# Side-chain variants of a minibinder against a Sphingomonas TonB domain protein

The target was a TonB C-terminal domain-containing protein from Sphingomonas.

Target sequence, possibly one domain of the protein: MIALFLALQAAASVVAPPTDWSALPPLRLSTTPDYPALMTQFVHDEVAAGRCAAPPAVAGKVSIKVDMVVLISPSGDTLRIVPKAINCPTVEQFAAGVVQKAARGNLAGAPPASDSWYRTGMTLSW

Starting binder sequence: SAMARLERAARREQRELTRLVMETKRRNGGEGTAAEAEGFKQRIRDFLAEHAAVMTPQDASELEGAFFLTVMQAIVLLD

Predicted complex (target, then binder):
């Protein structure tokens, strides 16, 4: 369990994430972030190393989707981000960090009246 | 315990990896590169080899993943 001790700490929030994500509003960003190729390389390397199991390739392409829920405060701050467990903890934490950075100062529209959950996701393919 | 000593050494290595990545980015104008990532992988493998006697293969793989995550987060996400 050494790696869990060294990995980025998931936010220890008293607010539990919802169990049903389908009704959540999507997280909307003012600008679409440009994600460097190193993000895809990281995920590829985790799969190649056997630390992450990917679905079988479809038409020669492997894709990994990380669905997430994000708790947003009335000030527009990200209070918590929870990736869906896909048995790839490093990839889950990496994707959550990417979304957190992309959302900083970048939310579209008015923030919520109270702490509110949104859904988002990230897909990497190669 | 041997495990506690490993955890302290690994935390020190994690901090050092972050510092080195940030220093390299500063020299390169803030951009991370695939070449930087490959170089840091060798440093990670060297750490794992140094401590191999006190780790199961599963522990070593998990630690490798955590260090690589640290490096990639510094390259891609930290300013």
């Amino acid at each position: 369990m050494i790696a869990l001790f060294l990995a980025l700490q998931a936010a220890a929030s008293v607010v539990a994430p919802p169990t049903d994500w389908s009704a959540l509003p999507p997280l909307r960003l003012s600008t679409t972030p440009d994600y460097p190729a190193l993000m895809t390389q990281f995920v590829h390397d985790e799969v190649a190393a056997g630390r992450c199991a990917a679905p079988p390739a479809v038409a020669g392409k492997v894709s990994i989707k990380v669905d997430m829920v994000v708790l947003i405060s009335p000030s527009g701050d990200t209070l918590r981000i929870v990736p869906k467990a896909i048995n790839c903890p490093t990839v889950e934490q990496f994707a959550a960090g990417v979304v957190q950075k992309a959302a900083r100062g970048n939310l579209a529209g008015a923030p919520p009246a109270s702490d509110s959950w949104y859904r988002t996701g990230m897909t990497l393919s190669w | 315990s041997a495990m506690a000593r490993l955890e302290r050494a690994a935390r020190r290595e994690q901090r050092e990896l972050t510092r080195l990545v940030m220093e390299t980015k500063r020299r390169n104008g803030g951009e991370g590169t695939a070449a930087e990532a490959e170089g840091f992988k060798q440093r990670i493998r060297d750490f794992l080899a140094e401590h191999a006697a006190v780790m199961t293969p599963q522990d070593a793989s998990e630690l490798e993943g955590a260090f690589f995550l640290t490096v990639m987060q510094a390259i891609v996400l930290l300013d």

Every structure and effect described here came from a computed model of the interface, not from measurement.

## Trial 1: L69Q

In simulations of the complex, the L69Q variant was predicted to bind far less favorably than the starting design. L69, on the binder's third helix, had rested against target F42, T90 and F94, and with glutamine there the binder could not be placed reliably. The likely problem was burying an amide against two aromatic rings, which offer little to replace its hydrogen bonds with water. Leucine was retained.

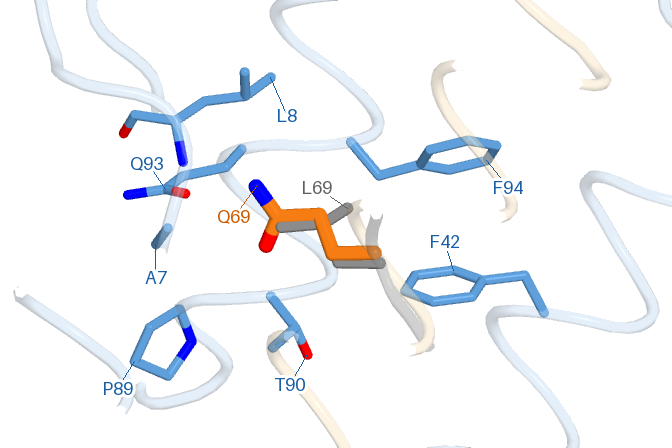
L69Q laid onto the earlier pose, with the old side chain in gray, the new one in orange and target residues, including F42, T90 and F94, in blue. The close-ups each come from a single predicted structure, whose polar contacts are dashed; the text counts only contacts that most of the models share.

## Trial 2: Q73M

For Q73M, the prediction was improved binding relative to the starting design. One turn further along helix 3, the glutamine had only grazed target Q93 and F94, whereas methionine packed against F94. A flexible, nonpolar side chain probably suited that ring better than an amide did. Elsewhere, binder S61 gained a backbone hydrogen bond with target R51, and binder F68 lost its packing on target F42 and D45. This variant became the best design so far.

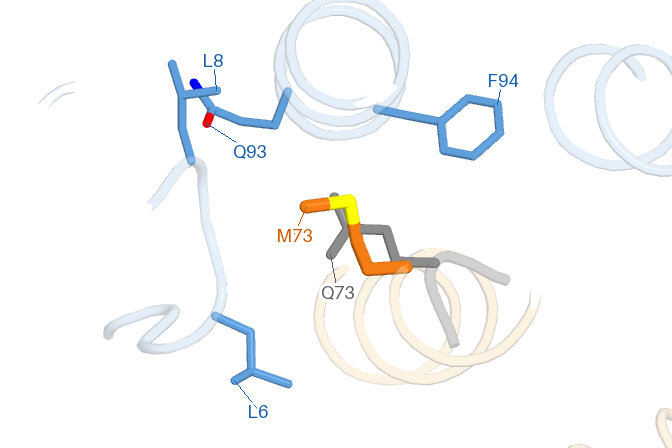
Q73M beside target L6, L8, Q93 and F94.

## Trial 3: V76F

The computed effect of V76F on binding, judged against the best design so far, was an improvement. Near the end of helix 3, valine had packed only on target M39 in the Q73M design. Phenylalanine covered P36, L38, M39 and F94 and kept the backbone hydrogen bond to target K101, so the larger ring seemed to fill this hydrophobic patch more completely.

The pose also shifted. Binder A37 and I75 met target L38, and binder F68 regained target F42 as L69 lost it, so some of the benefit may have come from the new seating. V76F was carried forward with Q73M.

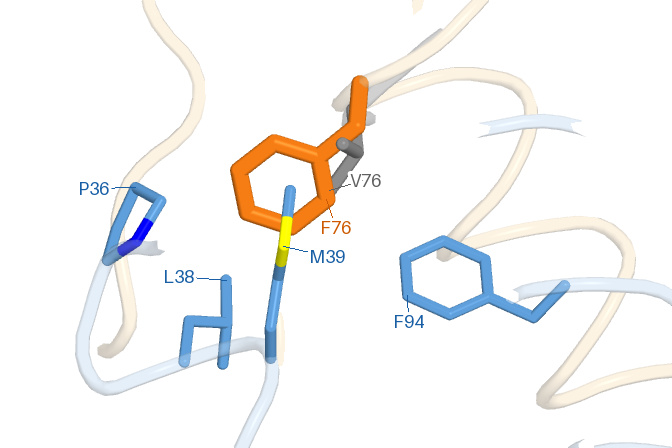
V76F with target P36, L38, M39 and F94.

## Trial 4: L78G

Following L78G, predicted binding fell below that of the best design so far. In the binder's C-terminal loop, leucine and glycine alike only brushed target K101. Binder F68 came off target F42, while binder D59, L69 and M73 picked up contacts, so the interface gave no clear explanation. Glycine may have loosened the end of the helix carrying F76 and L77. The mutation was dropped.

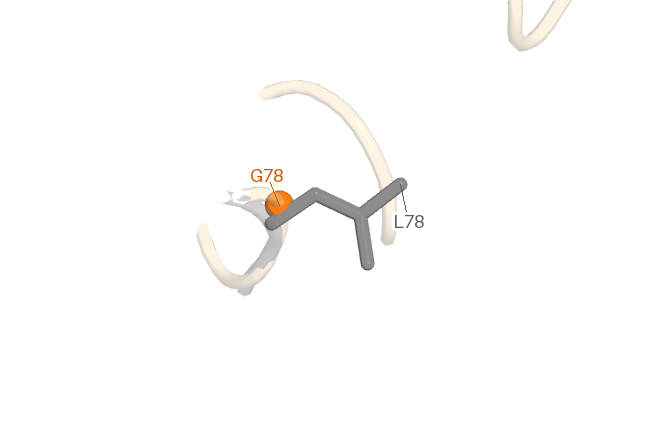
L78G, with no target residue near enough to be drawn.

## Trial 5: Q14E

In the modelled complex, the Q14E variant was expected to bind far less favorably than the best design so far. Q14, on helix 1, had packed against target L6 and hydrogen-bonded to its backbone, and the variant gave no dependable pose. Glutamate has nearly the same shape, but it is charged and cannot donate a hydrogen bond. Either the loss of a donor or a charge beside the leucine could have been responsible. Glutamine stayed.

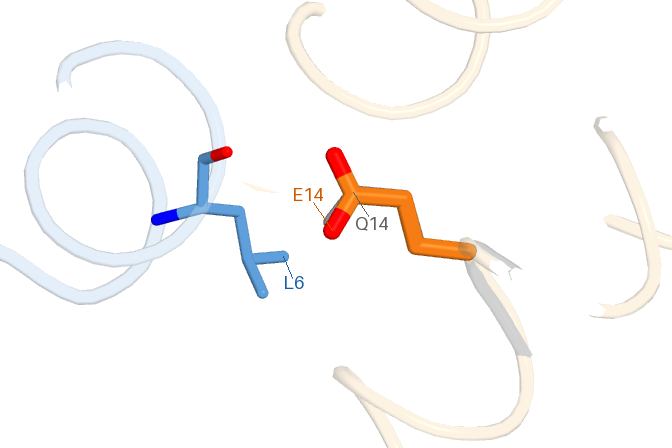
Q14E laid onto the earlier pose, next to target L6.

## Trial 6: L6V

The binding prediction for the binder mutation L6V was essentially unchanged from the best design so far. This leucine, early in helix 1, had leaned on target I2, and the shorter valine made no lasting contact with the target. That peripheral packing apparently contributed little. The mutation was not kept.

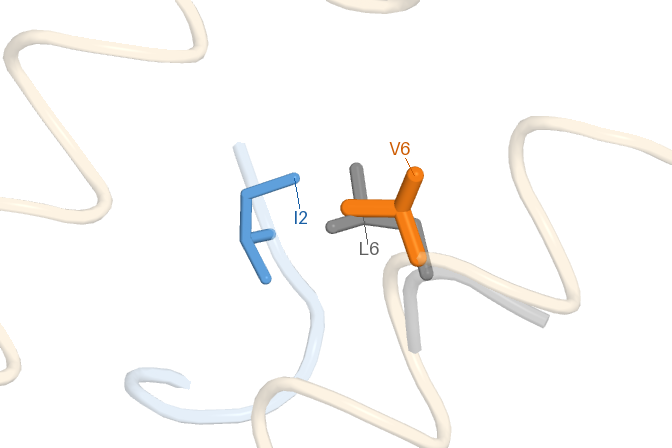
Binder mutation L6V near target I2.

## Trial 7: A10V

Judged against the best design so far, the expected effect of A10V on binding was roughly neutral. The helix 1 alanine had packed on target L6. Valine, although larger, found no consistent partner, while binder L69 gained a contact with target T90. Extra hydrophobic bulk here brought no evident advantage, and alanine was retained.

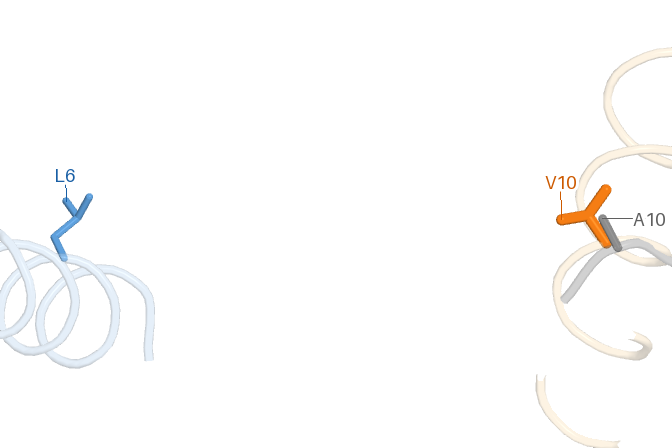
A10V alongside target L6.

## Trial 8: G32V

After G32V, computed binding was stronger than for the best design so far. The glycine, in the loop between helices 1 and 2, had no persistent target contact, and valine only skimmed target L38. Binder L77 gained packing on target F94, while binder M72 lost target L38.

So little direct contact hardly explained the gain. A branched residue restricts the backbone much more than glycine does, and it may have steadied the loop or adjusted the neighboring helices. G32V was carried forward with Q73M and V76F.

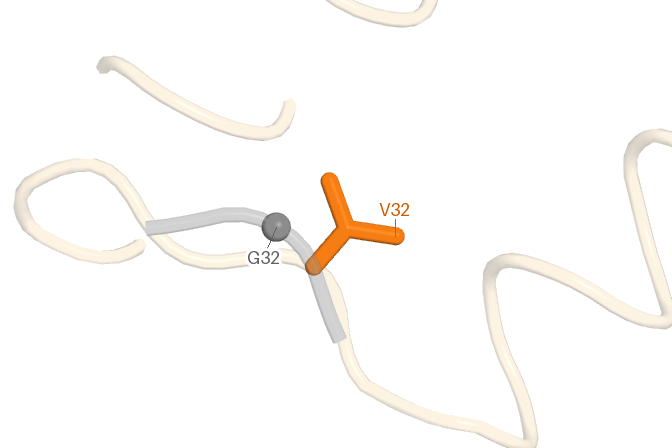
G32V, with no target residue within drawing distance.

## Trial 9: A66L

In simulations, the A66L variant was predicted to bind about as favorably as the best design so far. On helix 3, alanine had made glancing contact with target L6 and T90, and leucine managed only a light touch on T90. Binder M72 recovered target L38. The longer side chain seemed to find no pocket to fill, and it was not adopted.

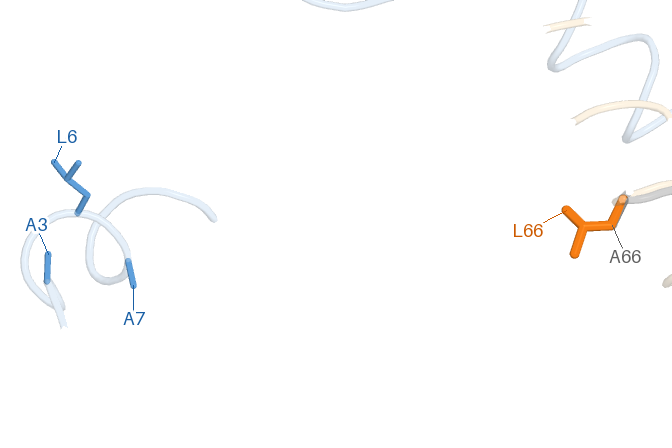
A66L with target A3, L6 and A7.

## Trial 10: I75W

For I75W, the prediction was weaker binding than for the best design so far. Both side chains packed on target L38 from late in helix 3, and no other contact changed, so the contacts did not account for the loss. The bulky indole may have been harder to accommodate while reaching no additional partner. Isoleucine stayed.

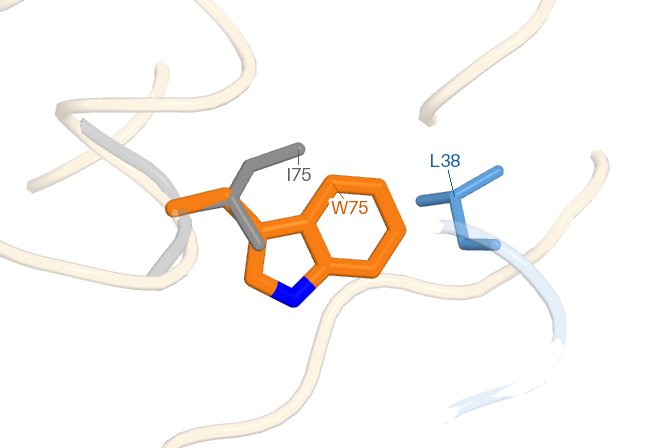
I75W next to target L38.

## Trial 11: E62Q

The modelled effect of E62Q on binding was about neutral against the best design so far. Near the start of helix 3, glutamate had lain against target M1, whereas glutamine just reached I2. The glutamate had formed no salt bridge with the target, which probably explained why its charge was dispensable. The mutation was left out.

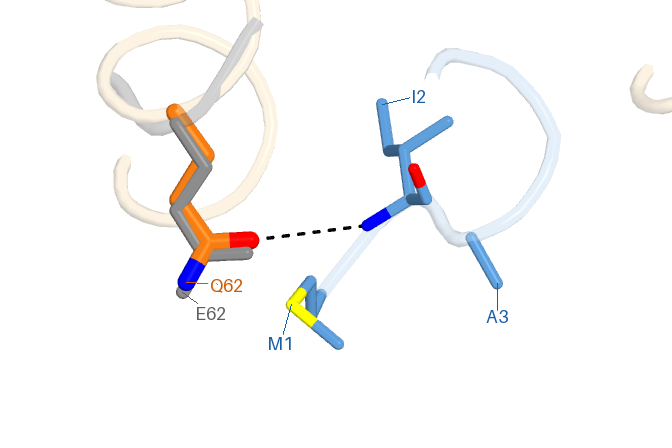
E62Q near target M1, I2 and A3.

## Trial 12: L63W

Following L63W, predicted binding stayed about level with the best design so far. In that design, L63 on helix 3 no longer held the contacts with target I2 and L6 that it had made at the start. Tryptophan reached target M1, but packing on a terminal, probably mobile residue seemed to be worth little. Leucine was retained.

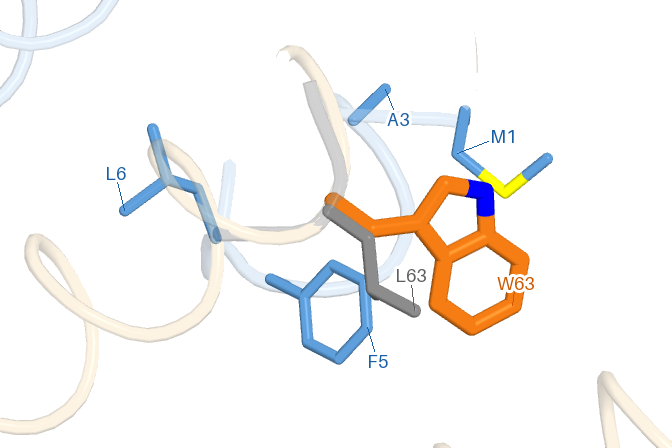
L63W with target M1, A3, F5 and L6.

## Trial 13: F76L

In the modelled complex, the F76L variant was predicted to bind less favorably than the best design so far. Leucine kept the packing on target L38, M39 and F94 and the backbone hydrogen bond to K101, but it missed P36. Binder A37 also lost target L38, and binder M72 lost target M39. Phenylalanine had now outranked both valine and leucine, suggesting that this end of helix 3 benefited from a broad ring as well as from hydrophobicity. F76 stayed.

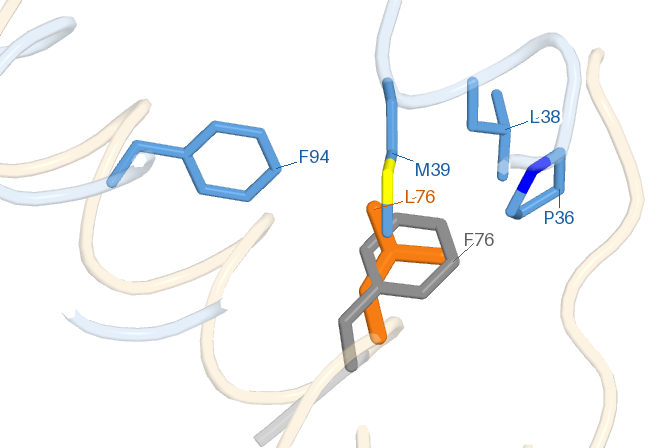
F76L among target P36, L38, M39 and F94.

## Trial 14: M72L

The prediction for M72L was weakened binding relative to the best design so far. From helix 3, methionine had spanned target M39, F42 and F94. Leucine held the two rings but lost M39, and a new contact between binder E7 and target F5 did not make up the difference. Methionine's longer, unbranched chain probably reached between the three residues in a way leucine could not, and it was retained.

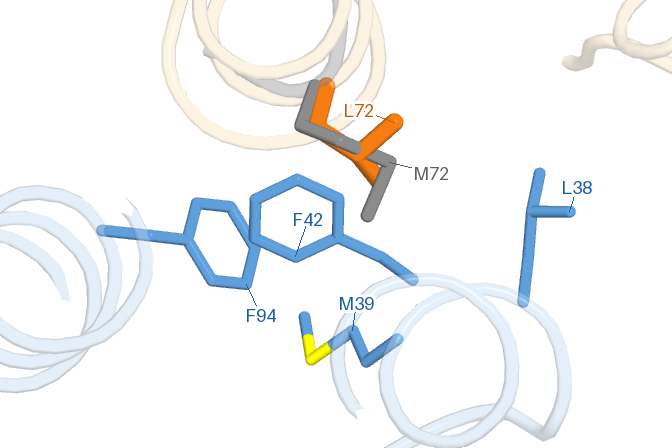
M72L with target L38, M39, F42 and F94.

## Trial 15: L77W

Against the best design so far, the computed effect of L77W was a large reduction in binding. At the end of helix 3, leucine had nestled against target F94, G97, V98 and K101, where the glycine left a shallow hollow in the helix surface. Tryptophan lay on M39 and K101 instead, and the pose shifted.

At the other end of helix 3, binder S61 lost its hydrogen bonds to target R51, and binder E64 lost its packing on that arginine. Binder Q58 and S61 moved onto target P89, and binder E38 came close to the like-charged target D45. The indole was probably too large for the hollow and displaced the binder. The mutation was rejected.

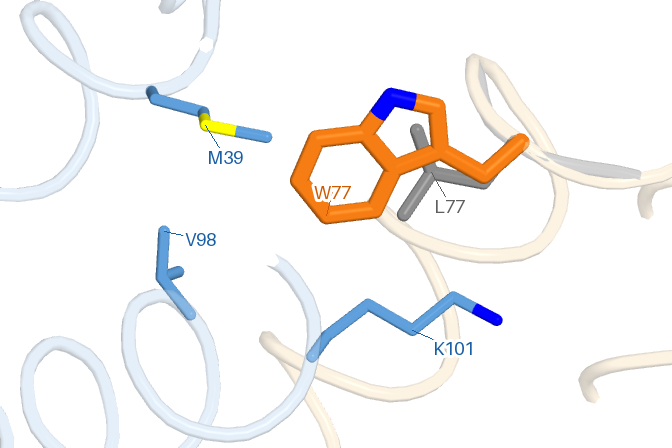
L77W with the old binder laid onto the new pose, showing target M39, V98 and K101.

## Trial 16: F68L

After F68L, expected binding was much the same as for the best design so far. The helix 3 phenylalanine had packed on target F42, while leucine sat only loosely against F42, E46 and R51. Binder M3, E7 and M72 gained contacts with target I2, F5 and L38, respectively. Either these compensated or the ring had contributed little. The mutation was not carried forward.

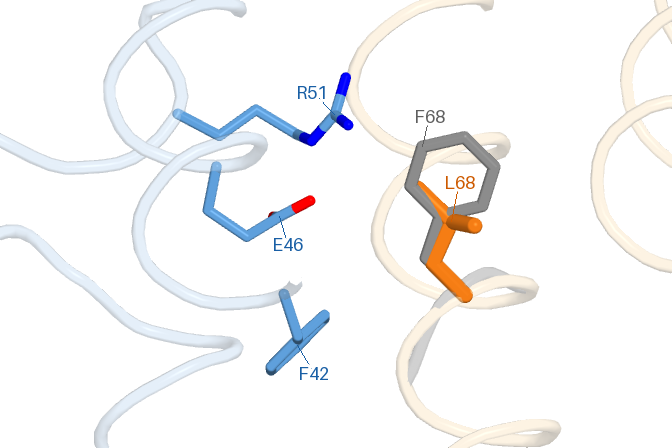
F68L beside target F42, E46 and R51.

## The best design overall

The top-ranked design carried G32V, Q73M and V76F. It was predicted to bind far better than the starting design, and its interface was modelled with confidence.

Final binder sequence: SAMARLERAARREQRELTRLVMETKRRNGGEVTAAEAEGFKQRIRDFLAEHAAVMTPQDASELEGAFFLTVMMAIFLLD

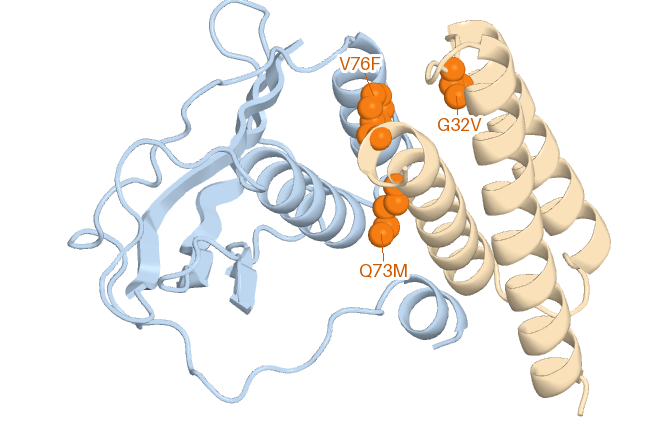
The whole final complex, with the target in pale blue, the binder in pale orange and the side chains from G32V, Q73M and V76F as orange spheres.

## What this target wants from a binder

The predictions favored a hydrophobic face on binder helix 3, laid across target L38, M39, F42, F94 and V98. Each position had its own preference: leucine at 69 beside target F94, a long and flexible methionine at 72, an aromatic ring at 76, and a leucine-sized residue at 77 over target G97. Methionine was preferred to glutamine at 73, although its packing on F94 did not persist in the final model. Valine was preferred to glycine at loop position 32, perhaps for an indirect reason.

Polar contacts bordered this core. Binder K41, E64 and D79 formed salt bridges with target D45, R51 and K101, respectively, and binder S61 hydrogen-bonded to R51, though none of these was tested by mutation. Neutral glutamine was strongly favored over glutamate at binder position 14, even though it was not among the final model's contacts. The substitutions tried at binder positions 6, 10, 62, 63, 66 and 68 made little difference.

The predictions argued most strongly against a polar amide at 69, a negative charge at 14 and tryptophan at 77. They also disfavored smaller aliphatic residues at 76, leucine at 72, tryptophan at 75 and glycine at 78.